Biochemist: The target is a cupin type-2 domain-containing protein: MFVLGKEVHSVLADEGVTRKMLGHGGSQMMVEVTFKEGAIGSMHSHHHEQVSYIIDGSFEFNLAGDIRTVAKGDSIYIPANTLHGVKALEENSVILDVFTPQREDFLD

The starting nanobody, numbered sequentially, is: EVQLLESGGGLVQPGGSLRLSCAASGFPFRSSSISWVRQAPGKGPEWVSGIFGSDGAIYYADSVQGRFTISRDNSKNTLYLQMNSLRAEDTAVYYCARNNLWLIGGKFEIIDLGSRGQGTLVTVSS

Predicted starting complex, target first:
């Protein structure tokens, strides 16, 4: 199943945060999230394992209290049920999130 | 636009109970992290309790653990706080907030006040 990024509709996920549902199926889901400068992905957790990859820009990434600056090319493994949050440090910072299993709350 | 409307506050005696409500709109409530924050007169805001993410992981400040119960109803976009065994030190204006909290040193700290409503006053006095 091809997902062509230019054809994907962006949805408002939070203040200053938009999300594109990319390729998903079976036990895997890929989502692209774009942030305005200073926009925050609030601390949260979920049972889905997550890998995040920084496509562009930079973020302050809080992984269960371990806070680091991450930029283009960096990746983060987030175990199941682990609190994490981000703050975008640059305008149009972009992070790619991959979940297993699929985030069912994004499919509604 | 994000809207948060707190209600259910009032005057109560020590040992009493109150149930606060927060009607929410303008954001994806089911998948969001949302908290109760309180501010006593002359003090800074204090995080009380929160529900974090779609799985609904729940955390409480040490000062309210065992006395307060947070819950939400995703079908009504409403957050609740059941407050039991109230004490004078619980007197504050209570806000529901999409405030941005970070885990720092094993505790949740408010890093940005974010969206919040006008608050609802809880007064615990004999």
């Amino acid at each position: 199943m091809f997902v062509l990024g230019k054809e994907v509709h962006s949805v408002l996920a939070d203040e200053g945060v938009t999300r594109k549902m990319l390729g998903h199926g079976g036990s895997q889901m890929m989502v692209e999230v774009t942030f305005k400068e200073g926009a925050i992905g609030s601390m949260h957790s979920h049972h889905h394992e997550q890998v995040s990859y920084i496509i562009d820009g930079s973020f302050e990434f809080n992984l269960a209290g371990d806070i680091r600056t991450v930029a283009k090319g960096d990746s983060i493994y987030i175990p199941a049920n682990t609190l994490h949050g981000v703050k975008a440090l640059e305008e149009n910072s972009v992070i790619l999130d991959v979940f297993t299993p699929q985030r069912e709350d994004f499919l509604d | 636009e994000v809207q948060l409307l707190e209600s259910g506050g009032g005057l109560v005696q020590p040992g009493g109970s109150l149930r606060l409500s927060c009607a929410a709109s303008g954001f994806p409530f089911r998948s969001s992290s949302i908290s109760w924050v309180r501010q006593a007169p002359g003090k800074g805001p204090e995080w009380v309790s929160g529900i974090f993410g779609s799985d609904g992981a729940i955390y409480y400040a040490d000062s309210v653990q065992g006395r307060f119960t947070i819950s939400r109803d995703n079908s009504k976009n409403t957050l609740y706080l059941q407050m039991n065994s109230l004490r004078a030190e619980d007197t504050a204006v209570y806000y529901c907030a999409r405030n941005n909290l970070w885990l720092i040193g094993g505790k949740f700290e408010i890093i940005d006040l974010g969206s919040r409503g006008q608050g609802t006053l809880v007064t615990v006095s004999s």

Structural biologist: Every structure and outcome here comes from computational prediction, with nothing measured in a lab.

Biochemist: What does Phe52Ile do in the binder's CDR2?

Structural biologist: It is predicted to improve binding, and this candidate becomes the parent. Phe52 rests against target Met43 and Leu83, while Ile52 meets target His44. Binder Leu101 gains backbone hydrogen bonds to target Ser42 and Met43, although binder Ser33 loses its hydrogen bond and Arg98 its salt bridge. The smaller side chain may let CDR3 settle against the target loop.

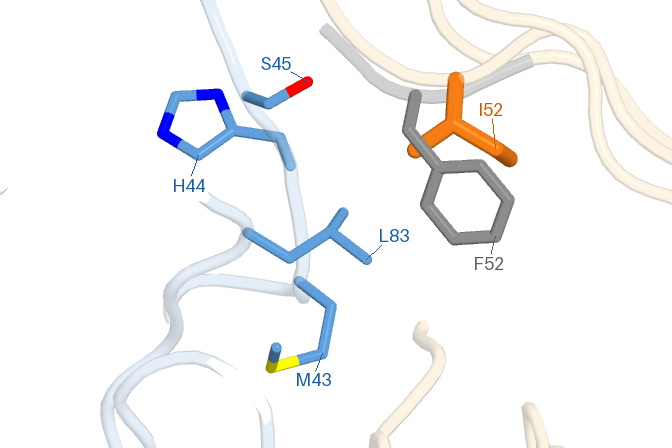
Phe52Ile, with the old side chain gray, the new one orange, and target Met43, His44, Ser45 and Leu83 blue. Only one of the repeated predictions is pictured each time, with dashes for its possible hydrogen bonds; a bond that most other predictions lack is treated as absent in the text.

Biochemist: And Ser33Tyr/Ser54Asp/Asp55Thr, across CDR1 and CDR2?

Structural biologist: That candidate is predicted to bind far worse. In the parent, Asp55 touches target His46 and hydrogen-bonds to His47, while binder Ser33 and Ser54 make little contact. No reliable pose emerges, and I can't single out one change.

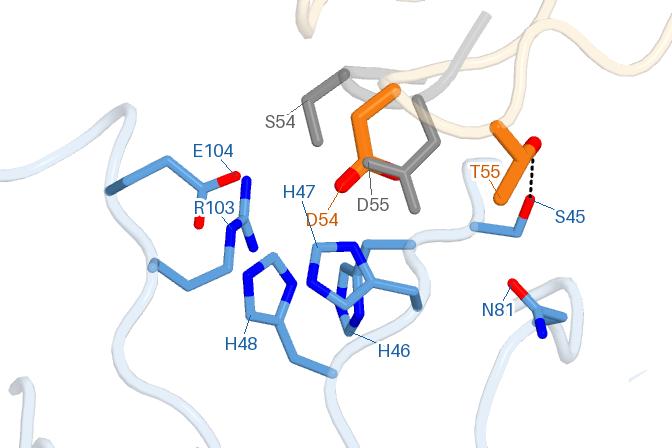
Ser54Asp/Asp55Thr with target Ser45, His46 and His47.

Biochemist: What about Ser54Asp alone?

Structural biologist: It is predicted to impair binding. Ser54 only grazes the target, whereas Asp54 bonds to target Ser45 through the backbone and touches His46. However, it sits near target Asp105, and binder Asp55 loses part of its hold on target His46 and His47. Charge repulsion and competition between neighbouring aspartates may contribute.

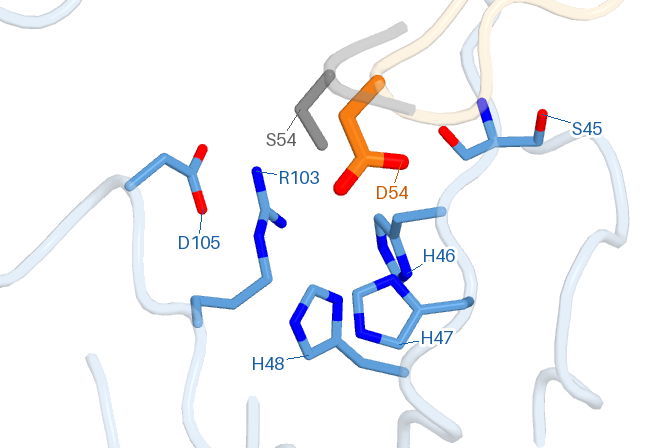
Ser54Asp with target Ser45, His46, His47 and Asp105.

Biochemist: How does Ala57Gly in CDR2 fare?

Structural biologist: I expect a much weaker binder. A faint contact with target Ser45 disappears, as does binder Leu103's packing against target Leu83. That hardly explains so large an effect, though glycine might loosen the loop.

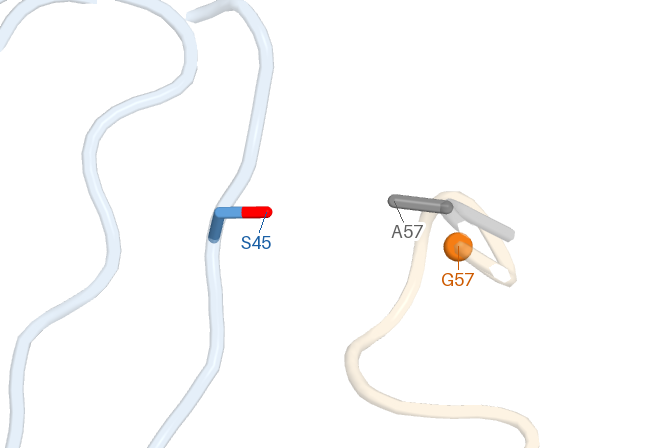
Ala57Gly beside target Ser45.

Biochemist: And Gly53Pro, in the same loop?

Structural biologist: It is predicted to destabilize the complex severely. Gly53 brushes target His44 and Ser45, and the proline version can't be placed reliably. Its ring may crowd that spot or forbid the backbone shape needed there.

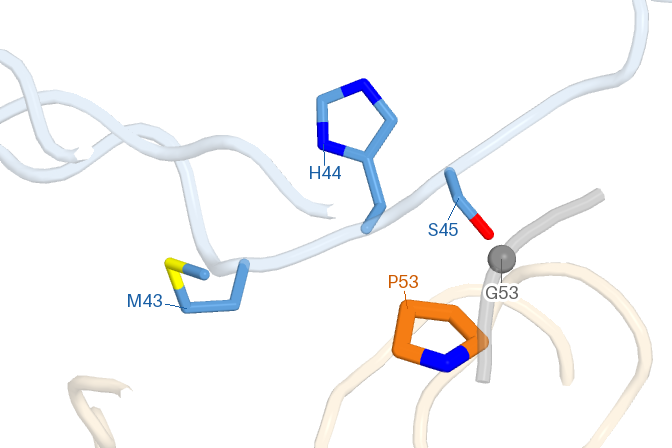
Gly53Pro with target Met43, His44 and Ser45.

Biochemist: What happens with Asp55Ser/Asn100Leu/Trp102Gln, which reaches into CDR3?

Structural biologist: It is predicted to bind far more weakly. The parent's Asn100 lies against target Ile40 and Ser42, and its Trp102 covers target Met43, Glu60, Asn62 and Gly85 through Lys87. Losing that broad ring or Asp55's hydrogen bonds could be costly, but there is no dependable pose to inspect.

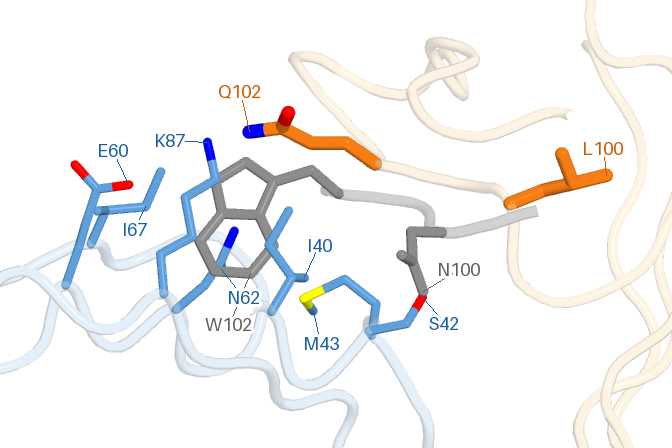
Asn100Leu/Trp102Gln laid onto the parent's pose, with target Ile40, Ser42, Met43 and Asn62.

Biochemist: And Asp55Asn by itself?

Structural biologist: This is predicted to impair binding greatly, leaving no trustworthy pose. Asparagine keeps aspartate's size but drops the charge and turns one hydrogen-bond acceptor into a donor. I infer that the site at target His47 favors a carboxylate.

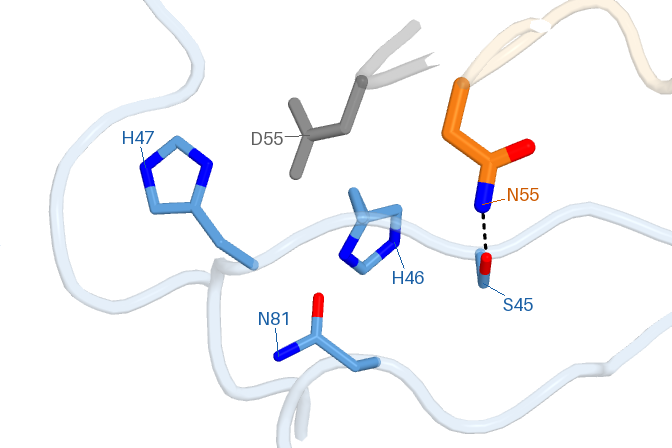
Asp55Asn with target Ser45, His46, His47 and Asn81.

Biochemist: What about Ser54Arg/Asp55Asn/Leu101Val?

Structural biologist: That is also expected to be a far weaker binder, with its placement unresolved. The parent's Leu101 bonds to target Ser42 and Met43 through its backbone, which valine could in principle preserve. Asp55Asn could explain the loss alone, so the other changes can't be judged.

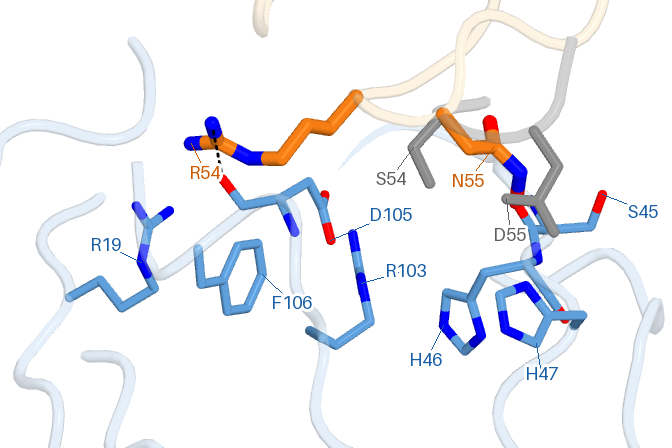
Ser54Arg/Asp55Asn with target His46, His47, Arg103 and Asp105.

Biochemist: And Ala57Gln/Trp102Asp/Phe108Arg?

Structural biologist: Together they are predicted to destabilize the complex greatly. Charged groups replace both the broad Trp102 ring and Phe108, which leans on target Leu83. Those partly nonpolar surfaces probably suit charges poorly, though no credible pose shows it.

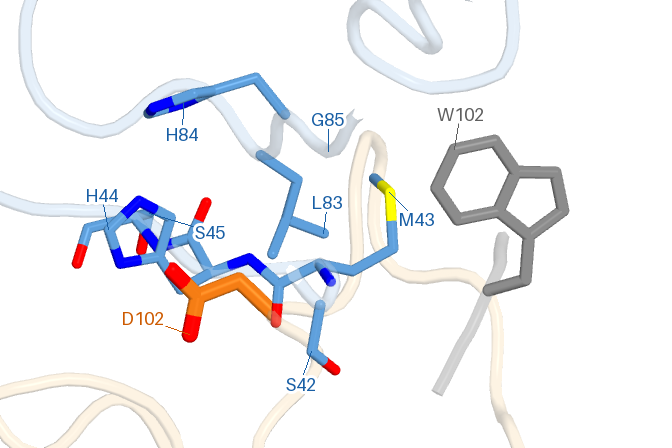
Trp102Asp laid onto the parent's pose, with target Met43, Leu83 and Gly85.

Biochemist: How does Ser54Asp/Asp55Thr/Asn99Pro compare?

Structural biologist: It is predicted to bind more tightly and becomes the parent, keeping Ile52. Asp54 takes over the hydrogen bonds to target His47's backbone and side chain and adds a backbone bond to target Ser45, while Thr55 barely participates. Pro99, like Asn99, only skims target Ser42 but might stiffen CDR3. Moving the carboxylate seems preferable to doubling it. Still, the same move fares badly alongside Ser33Tyr without Pro99, so the credit belongs to the combination.

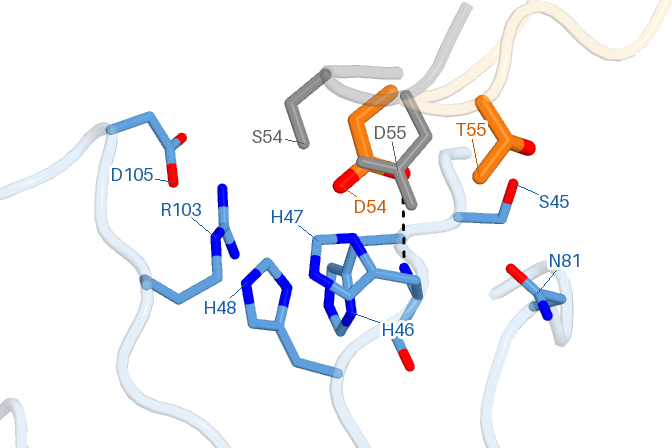
Ser54Asp/Asp55Thr with target Ser45, His46, His47 and Asn81.

Biochemist: What does Gly53Asn/Thr55Ala/Tyr59His do to that parent?

Structural biologist: The candidate is predicted to bind worse. Asn53 gains hydrogen bonds to target Ser45 and Asn81, but Ala55 has no steady contact and His59 scarcely reaches target Leu83, where Tyr59 packs. The new bonds may not repay the lost packing.

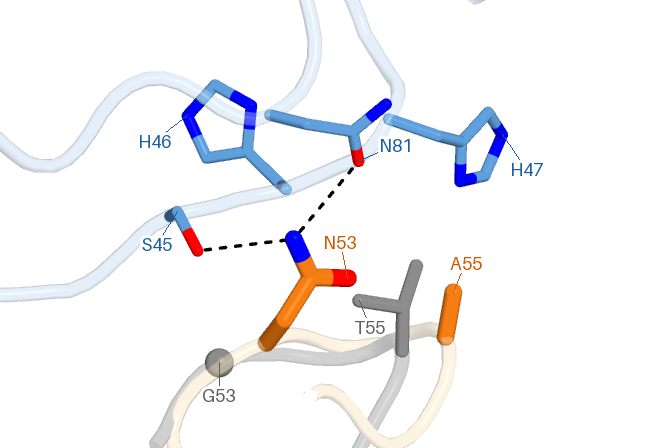
Gly53Asn/Thr55Ala with target Ser45, His46, His47 and Asn81.

Biochemist: And Asp54Leu/Phe108His?

Structural biologist: The pair is predicted to impair binding sharply, and no convincing pose remains. Leucine's side chain can't hydrogen-bond to target His47, and histidine is a more polar partner than phenylalanine for target Leu83. Either could be responsible.

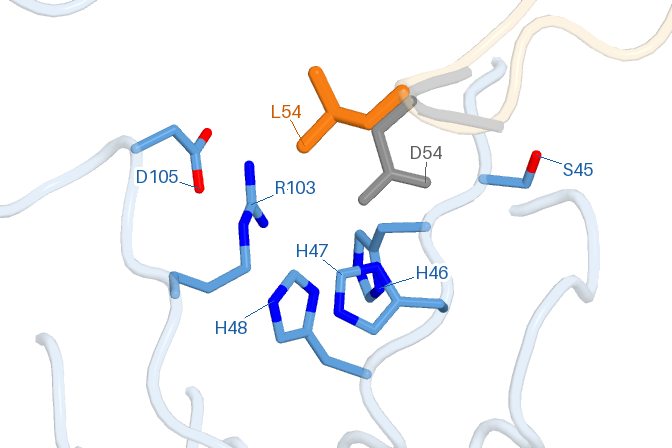
Asp54Leu laid onto the parent's pose, with target Ser45, His46 and His47.

Biochemist: What about Thr55Ser?

Structural biologist: It is predicted to bind about as well, so the parent keeps Thr55. Serine trades glancing contacts with target His47 and Asn81 for a hydrogen bond to Asn81. With the carboxylate at binder position 54, either small hydroxyl residue apparently serves.

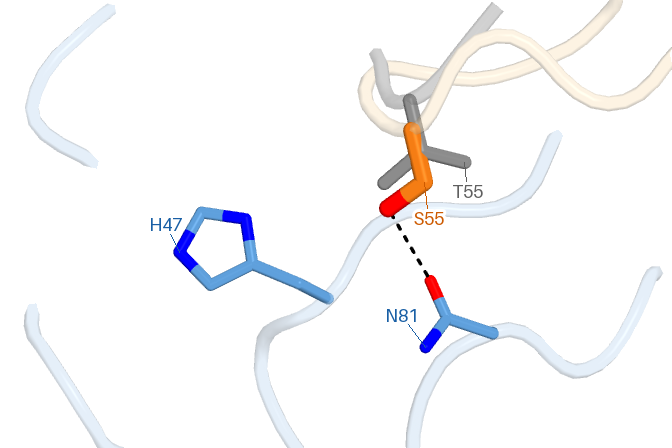
Thr55Ser with target His47 and Asn81.

Biochemist: And Pro99Asn/Trp102Tyr?

Structural biologist: This candidate is predicted to bind much more weakly, with no secure placement. Tyrosine may be too small to span target Met43, Glu60, Asn62, Gly85 and Val86 as tryptophan does, but removing the proline could also matter.

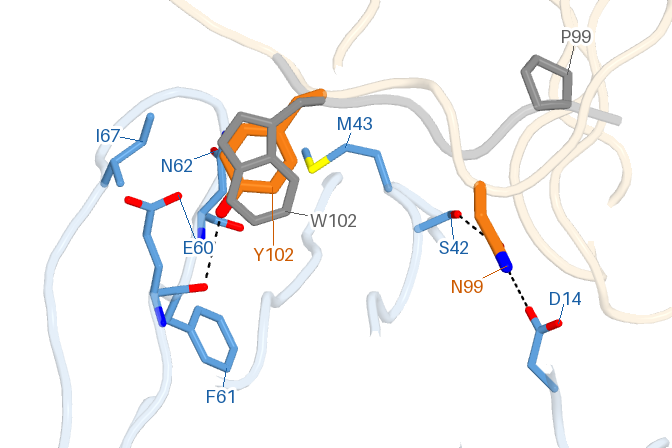
Pro99Asn/Trp102Tyr with target Ser42, Met43, Glu60 and Asn62.

Biochemist: How about Leu101Trp/Leu103Ser?

Structural biologist: It is expected to be a far weaker binder. The parent's Leu103 nestles against target Met43, Ala64 and Gly65, with a backbone bond to Asn62. Serine probably sacrifices that packing, and a bulky Trp101 might disturb the backbone bonds to target Ser42 and Met43. The pose is too uncertain to tell.

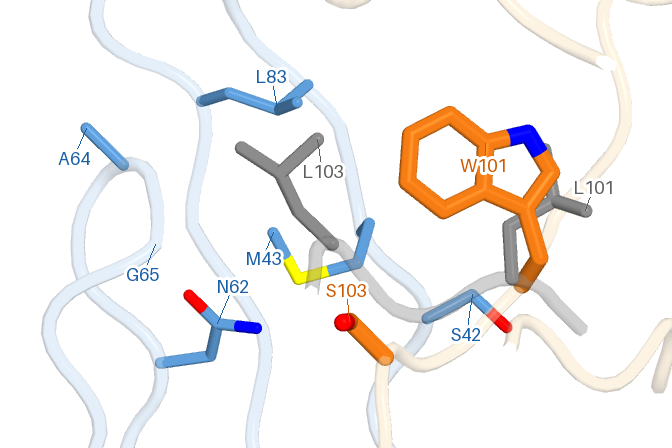
Leu101Trp/Leu103Ser with target Ser42, Met43, Asn62, Ala64 and Gly65.

Biochemist: And Ser31Gly/Ile110Leu, in CDR1 and CDR3?

Structural biologist: They are predicted to stabilize the complex, and both are kept. Neither position contacts the target steadily before or after, though binder Phe108 gains packing against target Met43. The effect may be indirect, through loop shape.

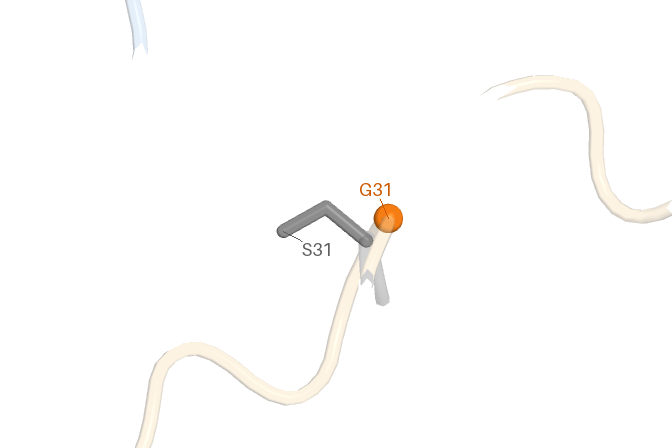
Ser31Gly, with no target residue near enough to draw.

Biochemist: Which design is best overall?

Structural biologist: The one carrying Ser31Gly/Phe52Ile/Ser54Asp/Asp55Thr/Asn99Pro/Ile110Leu. It has a confidently modelled interface and is predicted to bind far better than the start: EVQLLESGGGLVQPGGSLRLSCAASGFPFRGSSISWVRQAPGKGPEWVSGIIGDTGAIYYADSVQGRFTISRDNSKNTLYLQMNSLRAEDTAVYYCARPNLWLIGGKFELIDLGSRGQGTLVTVSS

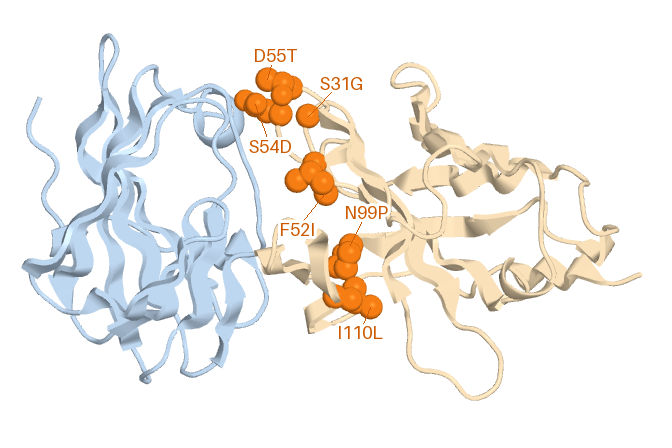
The final complex, with the target pale blue, the binder pale orange and side chains that differ from the start as orange spheres.

Biochemist: So what does this target want from a binder?

Structural biologist: The predictions favor a single CDR2 carboxylate facing target His47, supplied in the best design by Asp54 beside a small neutral residue at 55. In CDR3, they favor backbone hydrogen bonds from Pro99 and Leu101 to the target's Ser42–Met43 stretch, with binder Asn100 against target Ile40. Large hydrophobic side chains carry much of the rest: binder Trp102 and Leu103 around target Met43 and Asn62, and binder Tyr59 and Phe108 on target Leu83. Those four are only changed in combinations, so their individual importance is inferred.

Isoleucine is favored over phenylalanine at binder position 52. The predictions argue against removing or doubling the carboxylate, placing proline at 53 or glycine at 57, and making the hydrophobic contacts smaller or more polar.